Substitutions in a minibinder against ribosomal RNA large subunit methyltransferase H

The target was ribosomal RNA large subunit methyltransferase H, an RNA-modifying enzyme, from an unclassified member of the Candidatus Peregrinibacteria. The site spanned helices, strands and loops, with aromatic and aliphatic side chains lying among charged ones.

Target sequence: MKIRVVQVGKTKKQEIHDMVEEFLKRLRPFAKIEIIVIQPSPPSKTVTKEKCSEEEGARILKQLNGFALNGFTVAMDERGKEMTSYEFADFLNKFRSSGETLTFVIGGAYGLSENVKAHTDAILSLSKMTFTHEMVRAFLVEQIYRGFCILHKKEYHN

Starting binder, 74 residues in three helices: DDDDDEDDAELVRAVRRHVATFLEFYPDLDAAEAREALVRSAEEHAPEDRRPRVIERIKAVVRELFRERRRARQ

The two are predicted to dock like this:
């Protein structure tokens, strides 16, 4: 099973980086996970945060390969659909045998543009609460790991 | 004589799997809502030379899957 995580910027906080790497290591038996880093667009006095998100969004959409070619894309946003851990495990299970690549998209510091969210296949929420973009990276890989533990009946989810 | 449809059949299977996955993610969408969302995604992601054909297949698959939903409710 192949999973891609498209993210804006490298993970700079060491604690978050280490957490992500630990879950990526645990995920190796279950999935091939590729992290794709999009160049961020920093705001300035002349470039609003919304414009930064739009520029980042254009780069994200360019990175996302064709819908009919082998993929399903999921934007991460607090206004997306929420799932239980069991619902998320069932979702991951659809991709274990299909050969389709499942792609998750995480915005930069100022979120994903509306254009990106409108053109991904789905929008997933980890919580109605807002998290930093770097924390979303850690939570996402932990939830993917939890999903595979449920599917393989491995002791992790209670 | 009909072997030329094999590549078409593979495209139809891939589109059908993708649409089914989308509808399971969003089970409350009606046919018009599902079609609009899936066509928008294909306009952005589908290869330009195949985009009209992919969009046509999405529309056909959505019609078929929602027809199957109505039969399953009987």
């Amino acid at each position: 099973m192949k999973i891609r995580v498209v993210q804006v910027g490298k993970t700079k906080k060491q604690e978050i980086h280490d957490m992500v790497e630990e879950f990526l290591k645990r995920l190796r038996p279950f999935a091939k996970i590729e992290i794709i880093v999009i160049q961020p667009s920093p705001p300035s006095k002349t470039v609003t945060k919304e414009k930064c998100s739009e520029e980042e969004g254009a780069r994200i959409l360019k990175q996302l390969n064709g819908f009919a070619l082998n993929g399903f894309t999921v934007a991460m946003d607090e206004r997306g659909k929420e799932m239980t851990s069991y619902e998320f495990a069932d979702f991951l299970n659809k991709f274990r045998s299909s050969g389709e690549t499942l792609t998750f998209v995480i915005g930069g510091a100022y979120g994903l543009s509306e254009n990106v969210k409108a053109h991904t296949d789905a929008i997933l929420s980890l919580s109605k609460m807002t998290f930093t973009h770097e924390m979303v990276r850690a939570f996402l890989v932990e939830q993917i790991y939890r999903g595979f533990c449920i599917l393989h009946k491995k002791e992790y989810h209670n | 004589d009909d072997d030329d449809d094999e590549d078409d059949a593979e495209l139809v299977r891939a589109v059908r799997r993708h649409v089914a996955t989308f509808l399971e993610f969003y089970p409350d969408l009606d046919a018009a809502e599902a079609r609009e969302a899936l066509v928008r995604s294909a306009e952005e992601h589908a290869p330009e030379d195949r985009r009209p054909r992919v969009i046509e297949r999405i529309k056909a698959v959505v019609r078929e899957l929602f027809r199957e939903r109505r039969r399953a409710r009987q």

Every structure and binding outcome here was computed, and none was measured. Initially, the binder's first helix lay across target Phe72, Phe91 and Phe95, while its other helices met target Phe67. Each candidate was made from the best design so far, the incumbent, and compared with it.

The first candidate combined Arg17Asn in the first helix with Glu44Asn in the second, and was predicted to be neutral. Binder Arg17 had rested against target Glu100, which the shorter asparagine only grazed. Asn44 kept the glutamate's contact with target His119. Neither original charge appeared essential in this setting, and the starting design remained the incumbent.

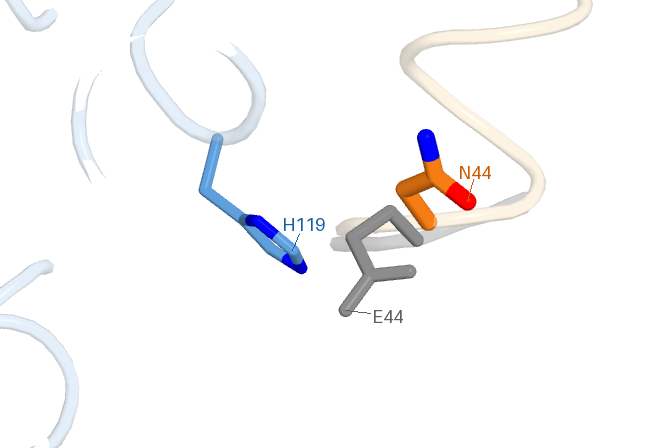
Glu44Asn beside target His119, with the old binder overlaid on the new pose, the old side chain gray, the new one orange and target residues blue. Throughout, dashed lines are the polar contacts of just the one model drawn; the description keeps to bonds found in a majority of the models.

Phe25Gln, in the first helix, was predicted to diminish binding greatly. The binder's phenylalanine had nestled among target Lys81, Met83, Phe91, Ala122, Ile123 and Leu124, with a backbone hydrogen bond to Lys81. The candidate could not be placed reliably, but a polar amide was probably a poor replacement for a ring in this largely hydrophobic pocket.

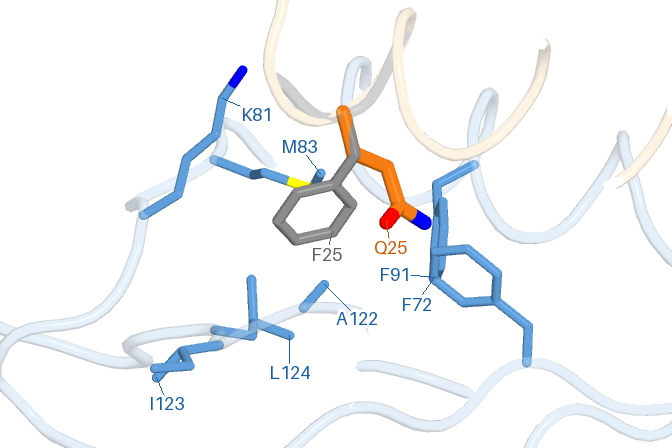
Phe25Gln overlaid on the earlier pose, near target Met83, Phe91 and Leu124.

With Glu24Lys and Phe25Tyr together, predicted affinity was lower. Binder Glu24 had formed a salt bridge with target Lys94, so a lysine could bring repulsion, while tyrosine would add a hydroxyl to the hydrophobic pocket. The modelled placement was uncertain, and either substitution could have been responsible.

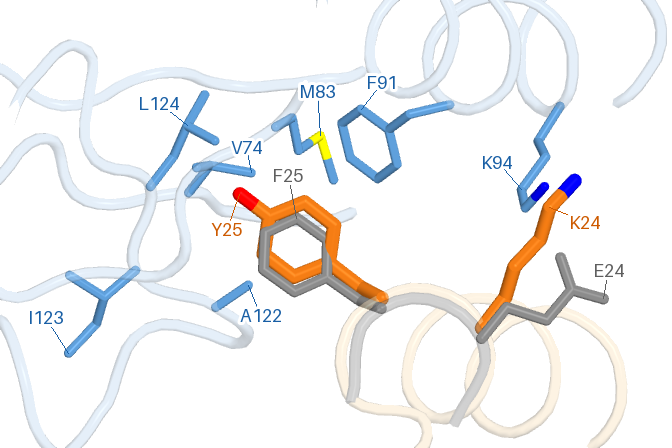
Glu24Lys and Phe25Tyr overlaid on the earlier pose, near target Phe91, Lys94 and Leu124.

Pairing Arg17Lys with His18Ile in the first helix was predicted to be strongly deleterious. Binder His18 had touched target Phe67 and Phe72 and formed hydrogen bonds to Asp121 and the Gly71 backbone. An isoleucine side chain cannot make such bonds, whereas lysine preserved the charge near target Glu100. That made the loss of histidine the likelier cause, though the pair was not separated and no dependable complex emerged.

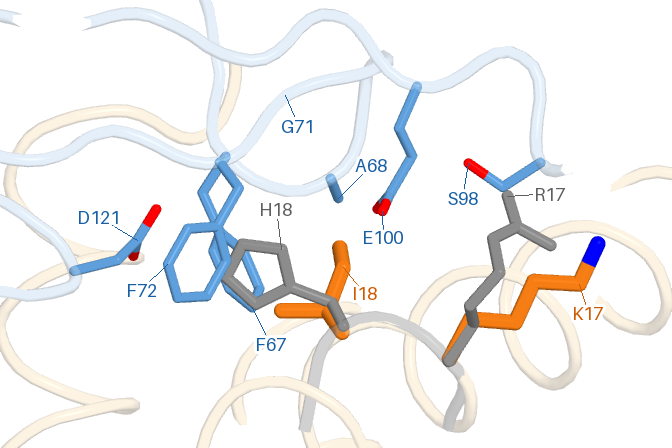
Arg17Lys and His18Ile overlaid on the earlier pose, near target Phe72, Glu100 and Asp121.

Predicted affinity was far lower with Phe25Thr, which also left the binder's position unresolved. Threonine is short, partly polar and branched near the backbone, so it probably could not fill the space the ring had occupied between target Met83, Phe91 and Leu124.

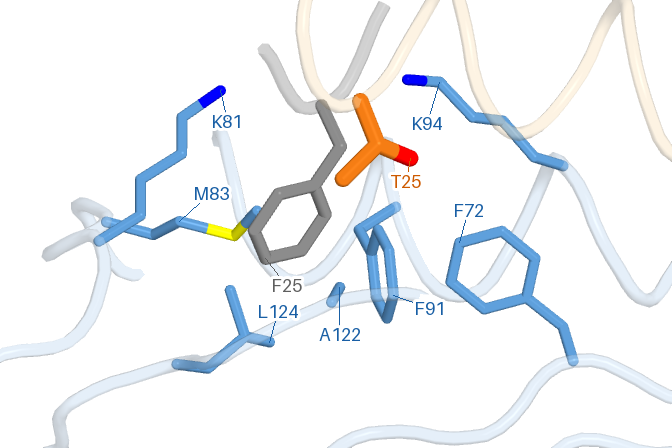
Phe25Thr near target Met83, Phe91 and Leu124.

His45Lys, in the second helix, was predicted to boost binding. The histidine had touched target Gly66 and Phe67 and hydrogen-bonded to the His119 backbone. Lysine gave up the Gly66 contact and a backbone hydrogen bond with Phe67, but still lay against Phe67, kept the bond to His119 and added a salt bridge to target Asp121. A long, positive side chain seemed to suit this edge of the site, and the candidate became the incumbent.

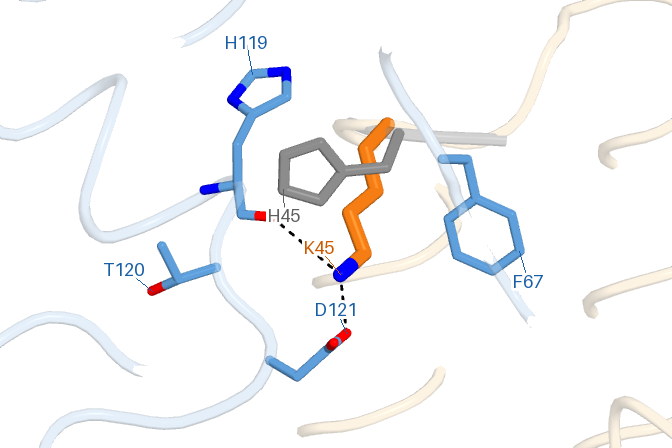
His45Lys near target Phe67, His119 and Asp121, with the old binder overlaid on the new pose.

The substitution Phe25Met was predicted to diminish binding. Methionine still met target Lys81, Met83, Phe91 and Ala122, and restored the backbone hydrogen bond to Lys81, but it lost the ring's contacts with Ile123 and Leu124. Its hydrophobicity may explain why it cost less than glutamine or threonine, yet a flexible chain apparently filled the pocket less well than phenylalanine. The incumbent stayed.

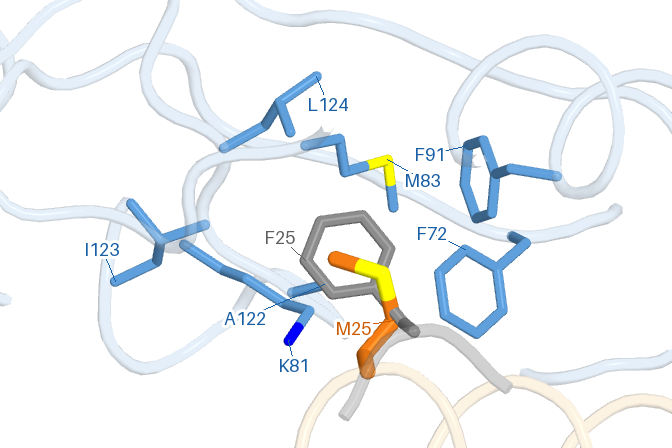
Phe25Met among target Met83, Phe91, Ile123 and Leu124.

Arg17Glu left predicted affinity about the same. The incumbent's arginine had formed a salt bridge with target Glu100, while the glutamate touched target Ser98 instead. Tolerance of a charge reversal suggested that the bridge contributed little at this stage, a reminder that a plausible contact need not be an important one. Arg17 was retained.

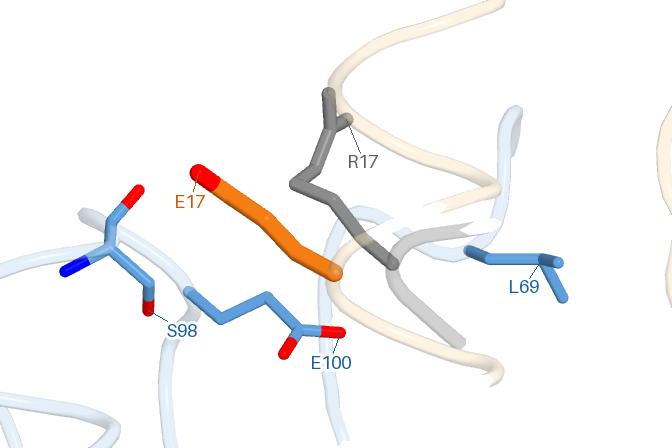
Arg17Glu near target Ser98 and Glu100.

A candidate carrying Thr21Val, Lys45Glu and Arg70Ala, one in each helix, was predicted to be deleterious. Binder Val21 added target Phe91 to the threonine's contacts with Phe72, Lys94 and Phe95, and position 70 had no lasting target contact in either form. Glu45 lost the salt bridge to target Asp121 and the hydrogen bond to His119, and binder Glu24 moved near the like-charged target Asp90. The reversal at 45 was a plausible cause, though it was not isolated.

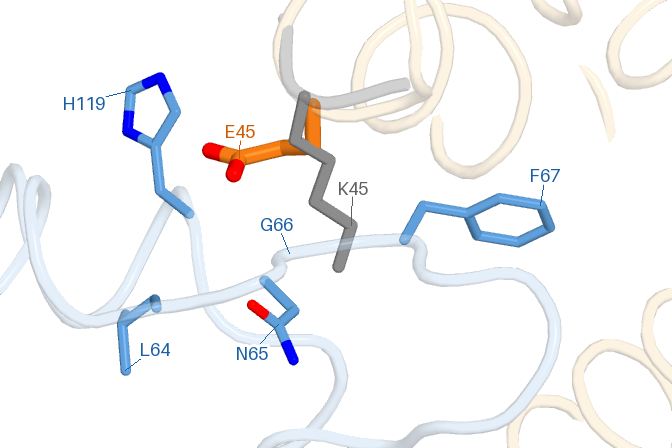
Lys45Glu near target Gly66, Phe67 and His119, with the old binder overlaid on the new pose.

Ala14Arg and Glu24Asp in the first helix, with Val54Ile in the third, were predicted to be beneficial. Binder Arg14 kept the alanine's contact with target Leu69 and reached far enough to hydrogen-bond to Asn70. Asp24 formed a salt bridge with target Lys94, which the incumbent's glutamate had merely touched. Ile54 met target Leu69 where valine had met Phe67. Any of these could have helped, and all three were carried forward.

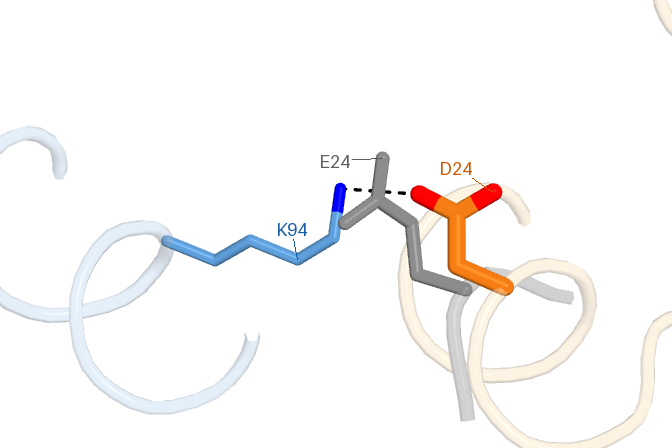
Glu24Asp beside target Lys94.

Predicted affinity was higher when Thr21Val was combined with Phe22Val, its neighbor in the first helix. Binder Val21 added target Lys94 to the threonine's contacts with Phe72, Phe91 and Phe95. Val22 settled against target Phe72, which the bulkier phenylalanine had only brushed. Elsewhere, binder Arg14 and Arg17 gained hydrogen bonds to the backbone of target Leu69 and Lys94, respectively, while Lys45 left His119. The helix may have seated better, although neither valine could be credited alone. This became the incumbent.

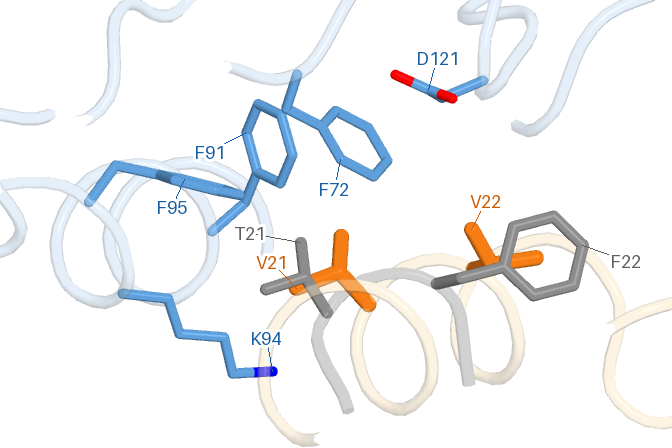
Thr21Val and Phe22Val near target Phe72, Phe91 and Phe95.

His18Gln, Val21Arg and Ile58Leu together were predicted to diminish binding sharply. Binder Gln18 kept a hydrogen bond to target Asp121 but lost the histidine's contacts with Ala68, Leu69 and Phe72. Arg21 left target Phe91 and formed a salt bridge with Glu100, while Leu58, in the third helix, lost touch with Leu69. The binder moved, and its Arg14 lost the hydrogen bonds to Leu69 and Asn70. The new charge pair apparently could not offset the disrupted fit, and the candidate was dropped.

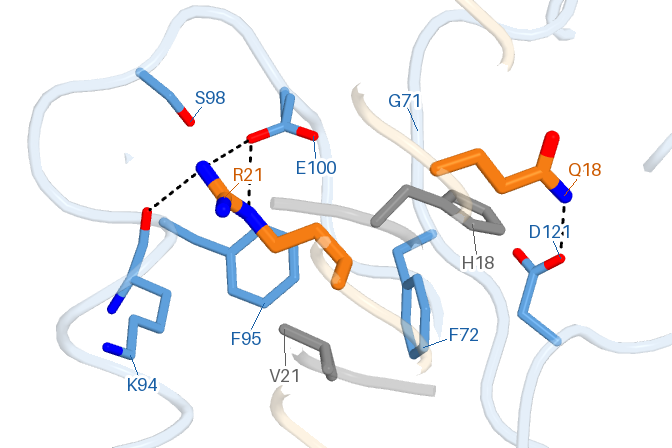
His18Gln and Val21Arg near target Phe72, Glu100 and Asp121.

On its own, Leu38Lys in the second helix was predicted to be strongly deleterious. The leucine had lain against target Leu69, whereas lysine found no stable partner. The binder changed position, and its Arg14 and Val15 also lost Leu69. A charge probably disrupted the hydrophobic cluster around that target residue, and may also have disturbed the packing between the binder's helices.

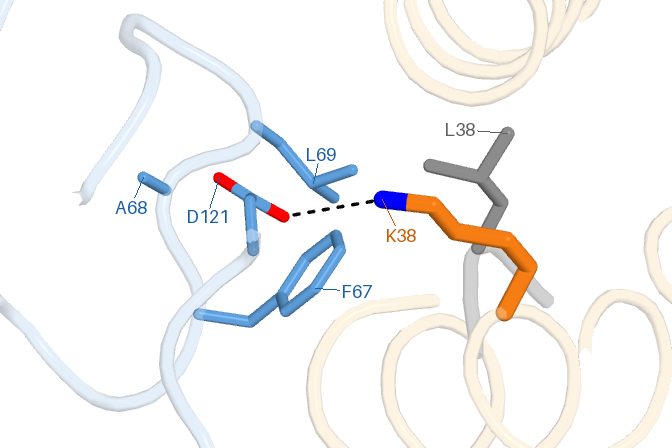
Leu38Lys near target Phe67, Ala68 and Leu69.

For Arg17His, predicted affinity was lower. Histidine kept the hydrogen bond to the target Lys94 backbone but lost the Phe95 contact and the salt bridge with Glu100. Binder His18 and Leu38 also parted from target Leu69. Because glutamate had been tolerated earlier, lost charge alone was an incomplete explanation. The ring may have fitted poorly, or arginine may have mattered more in this incumbent, which was kept.

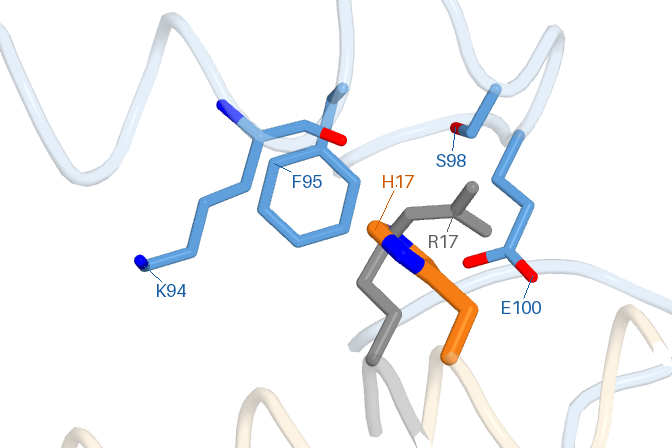
Arg17His near target Lys94, Phe95 and Glu100.

The combination of Arg14Leu, His18Ala and Tyr26Asp was predicted to diminish binding severely. It removed the binder side chains that hydrogen-bonded to target Leu69, Asn70 and Asp121. It also replaced Tyr26, in the loop after the first helix, which had touched target Ala122 and hydrogen-bonded to the Ile123 backbone. No trustworthy arrangement was obtained, and the loss could not be assigned to one position.

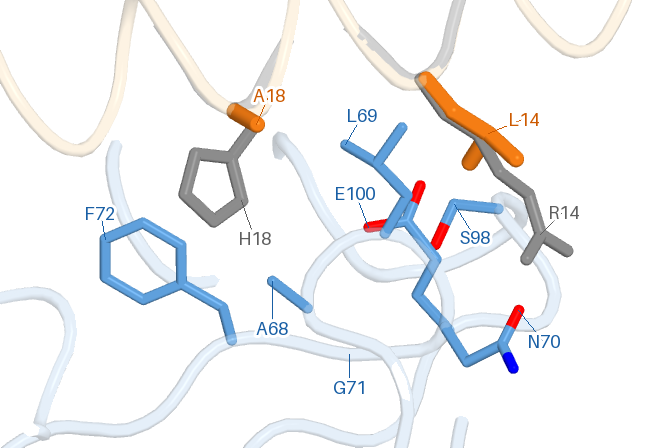
Arg14Leu and His18Ala overlaid on the earlier pose, near target Leu69, Asn70 and Phe72.

Val21Gly was predicted to boost binding. Valine had contacted target Phe72, Phe91, Lys94 and Phe95, while glycine made only glancing contact with that surface. However, binder Arg17 and Ala20 now lay against target Lys94, and His18 gained a hydrogen bond to the Ala68 backbone. Glycine usually destabilizes helices, but here removing the side chain may have let the helix settle closer. The substitution was kept.

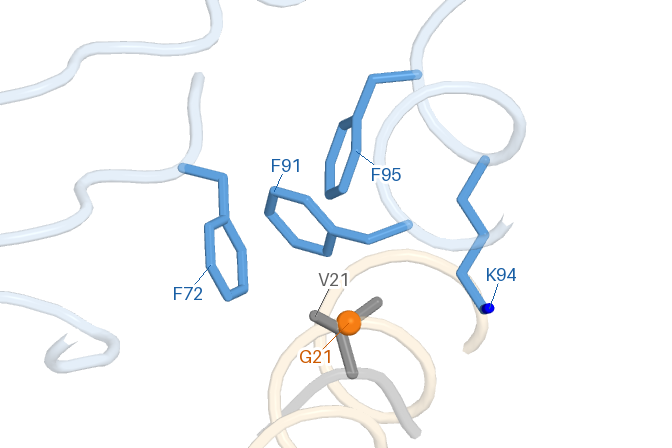
Val21Gly facing target Phe72, Phe91, Lys94 and Phe95.

This candidate was the best overall, with a confidently modelled interface and far higher predicted affinity than the start. It carried Ala14Arg, Thr21Gly, Phe22Val, Glu24Asp, His45Lys and Val54Ile.

Final binder: DDDDDEDDAELVRRVRRHVAGVLDFYPDLDAAEAREALVRSAEEKAPEDRRPRIIERIKAVVRELFRERRRARQ

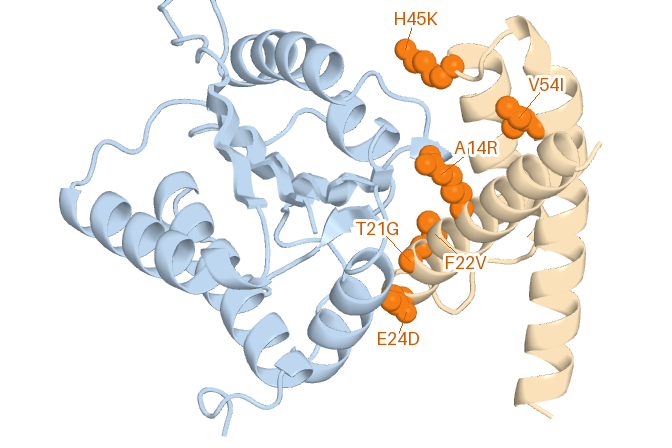
The final complex, with the target pale blue, the binder pale orange and side chains that differ from the start as orange spheres.

Overall, the predictions favored hydrophobic anchors bordered by polar contacts. Binder position 25 needed phenylalanine for the pocket around target Met83, Phe91 and Leu124, where polar replacements cost most and even methionine fell short. Position 38 favored leucine over a charged side chain, joining binder Val15 and Ile58 around target Leu69. Position 21 did best with glycine, facing the target's aromatic surface. Lysine was preferred at 45, beside target Phe67, although its salt bridge to Asp121 did not persist and it ended up hydrogen-bonded to the Asn65 backbone.

Evidence from combined substitutions was less direct, but favored keeping binder His18 for its ring contacts and hydrogen bonds, Arg14 for target Leu69 and Asn70, Val22 against target Phe72, an acid at 24 opposite target Lys94, and Tyr26 beside target Ile123. Position 17 was more forgiving, though histidine was disfavored. The predictions argued for avoiding polar or charged side chains at the hydrophobic anchors and, more tentatively, bulk at 21 or reversed charges at 24 and 45.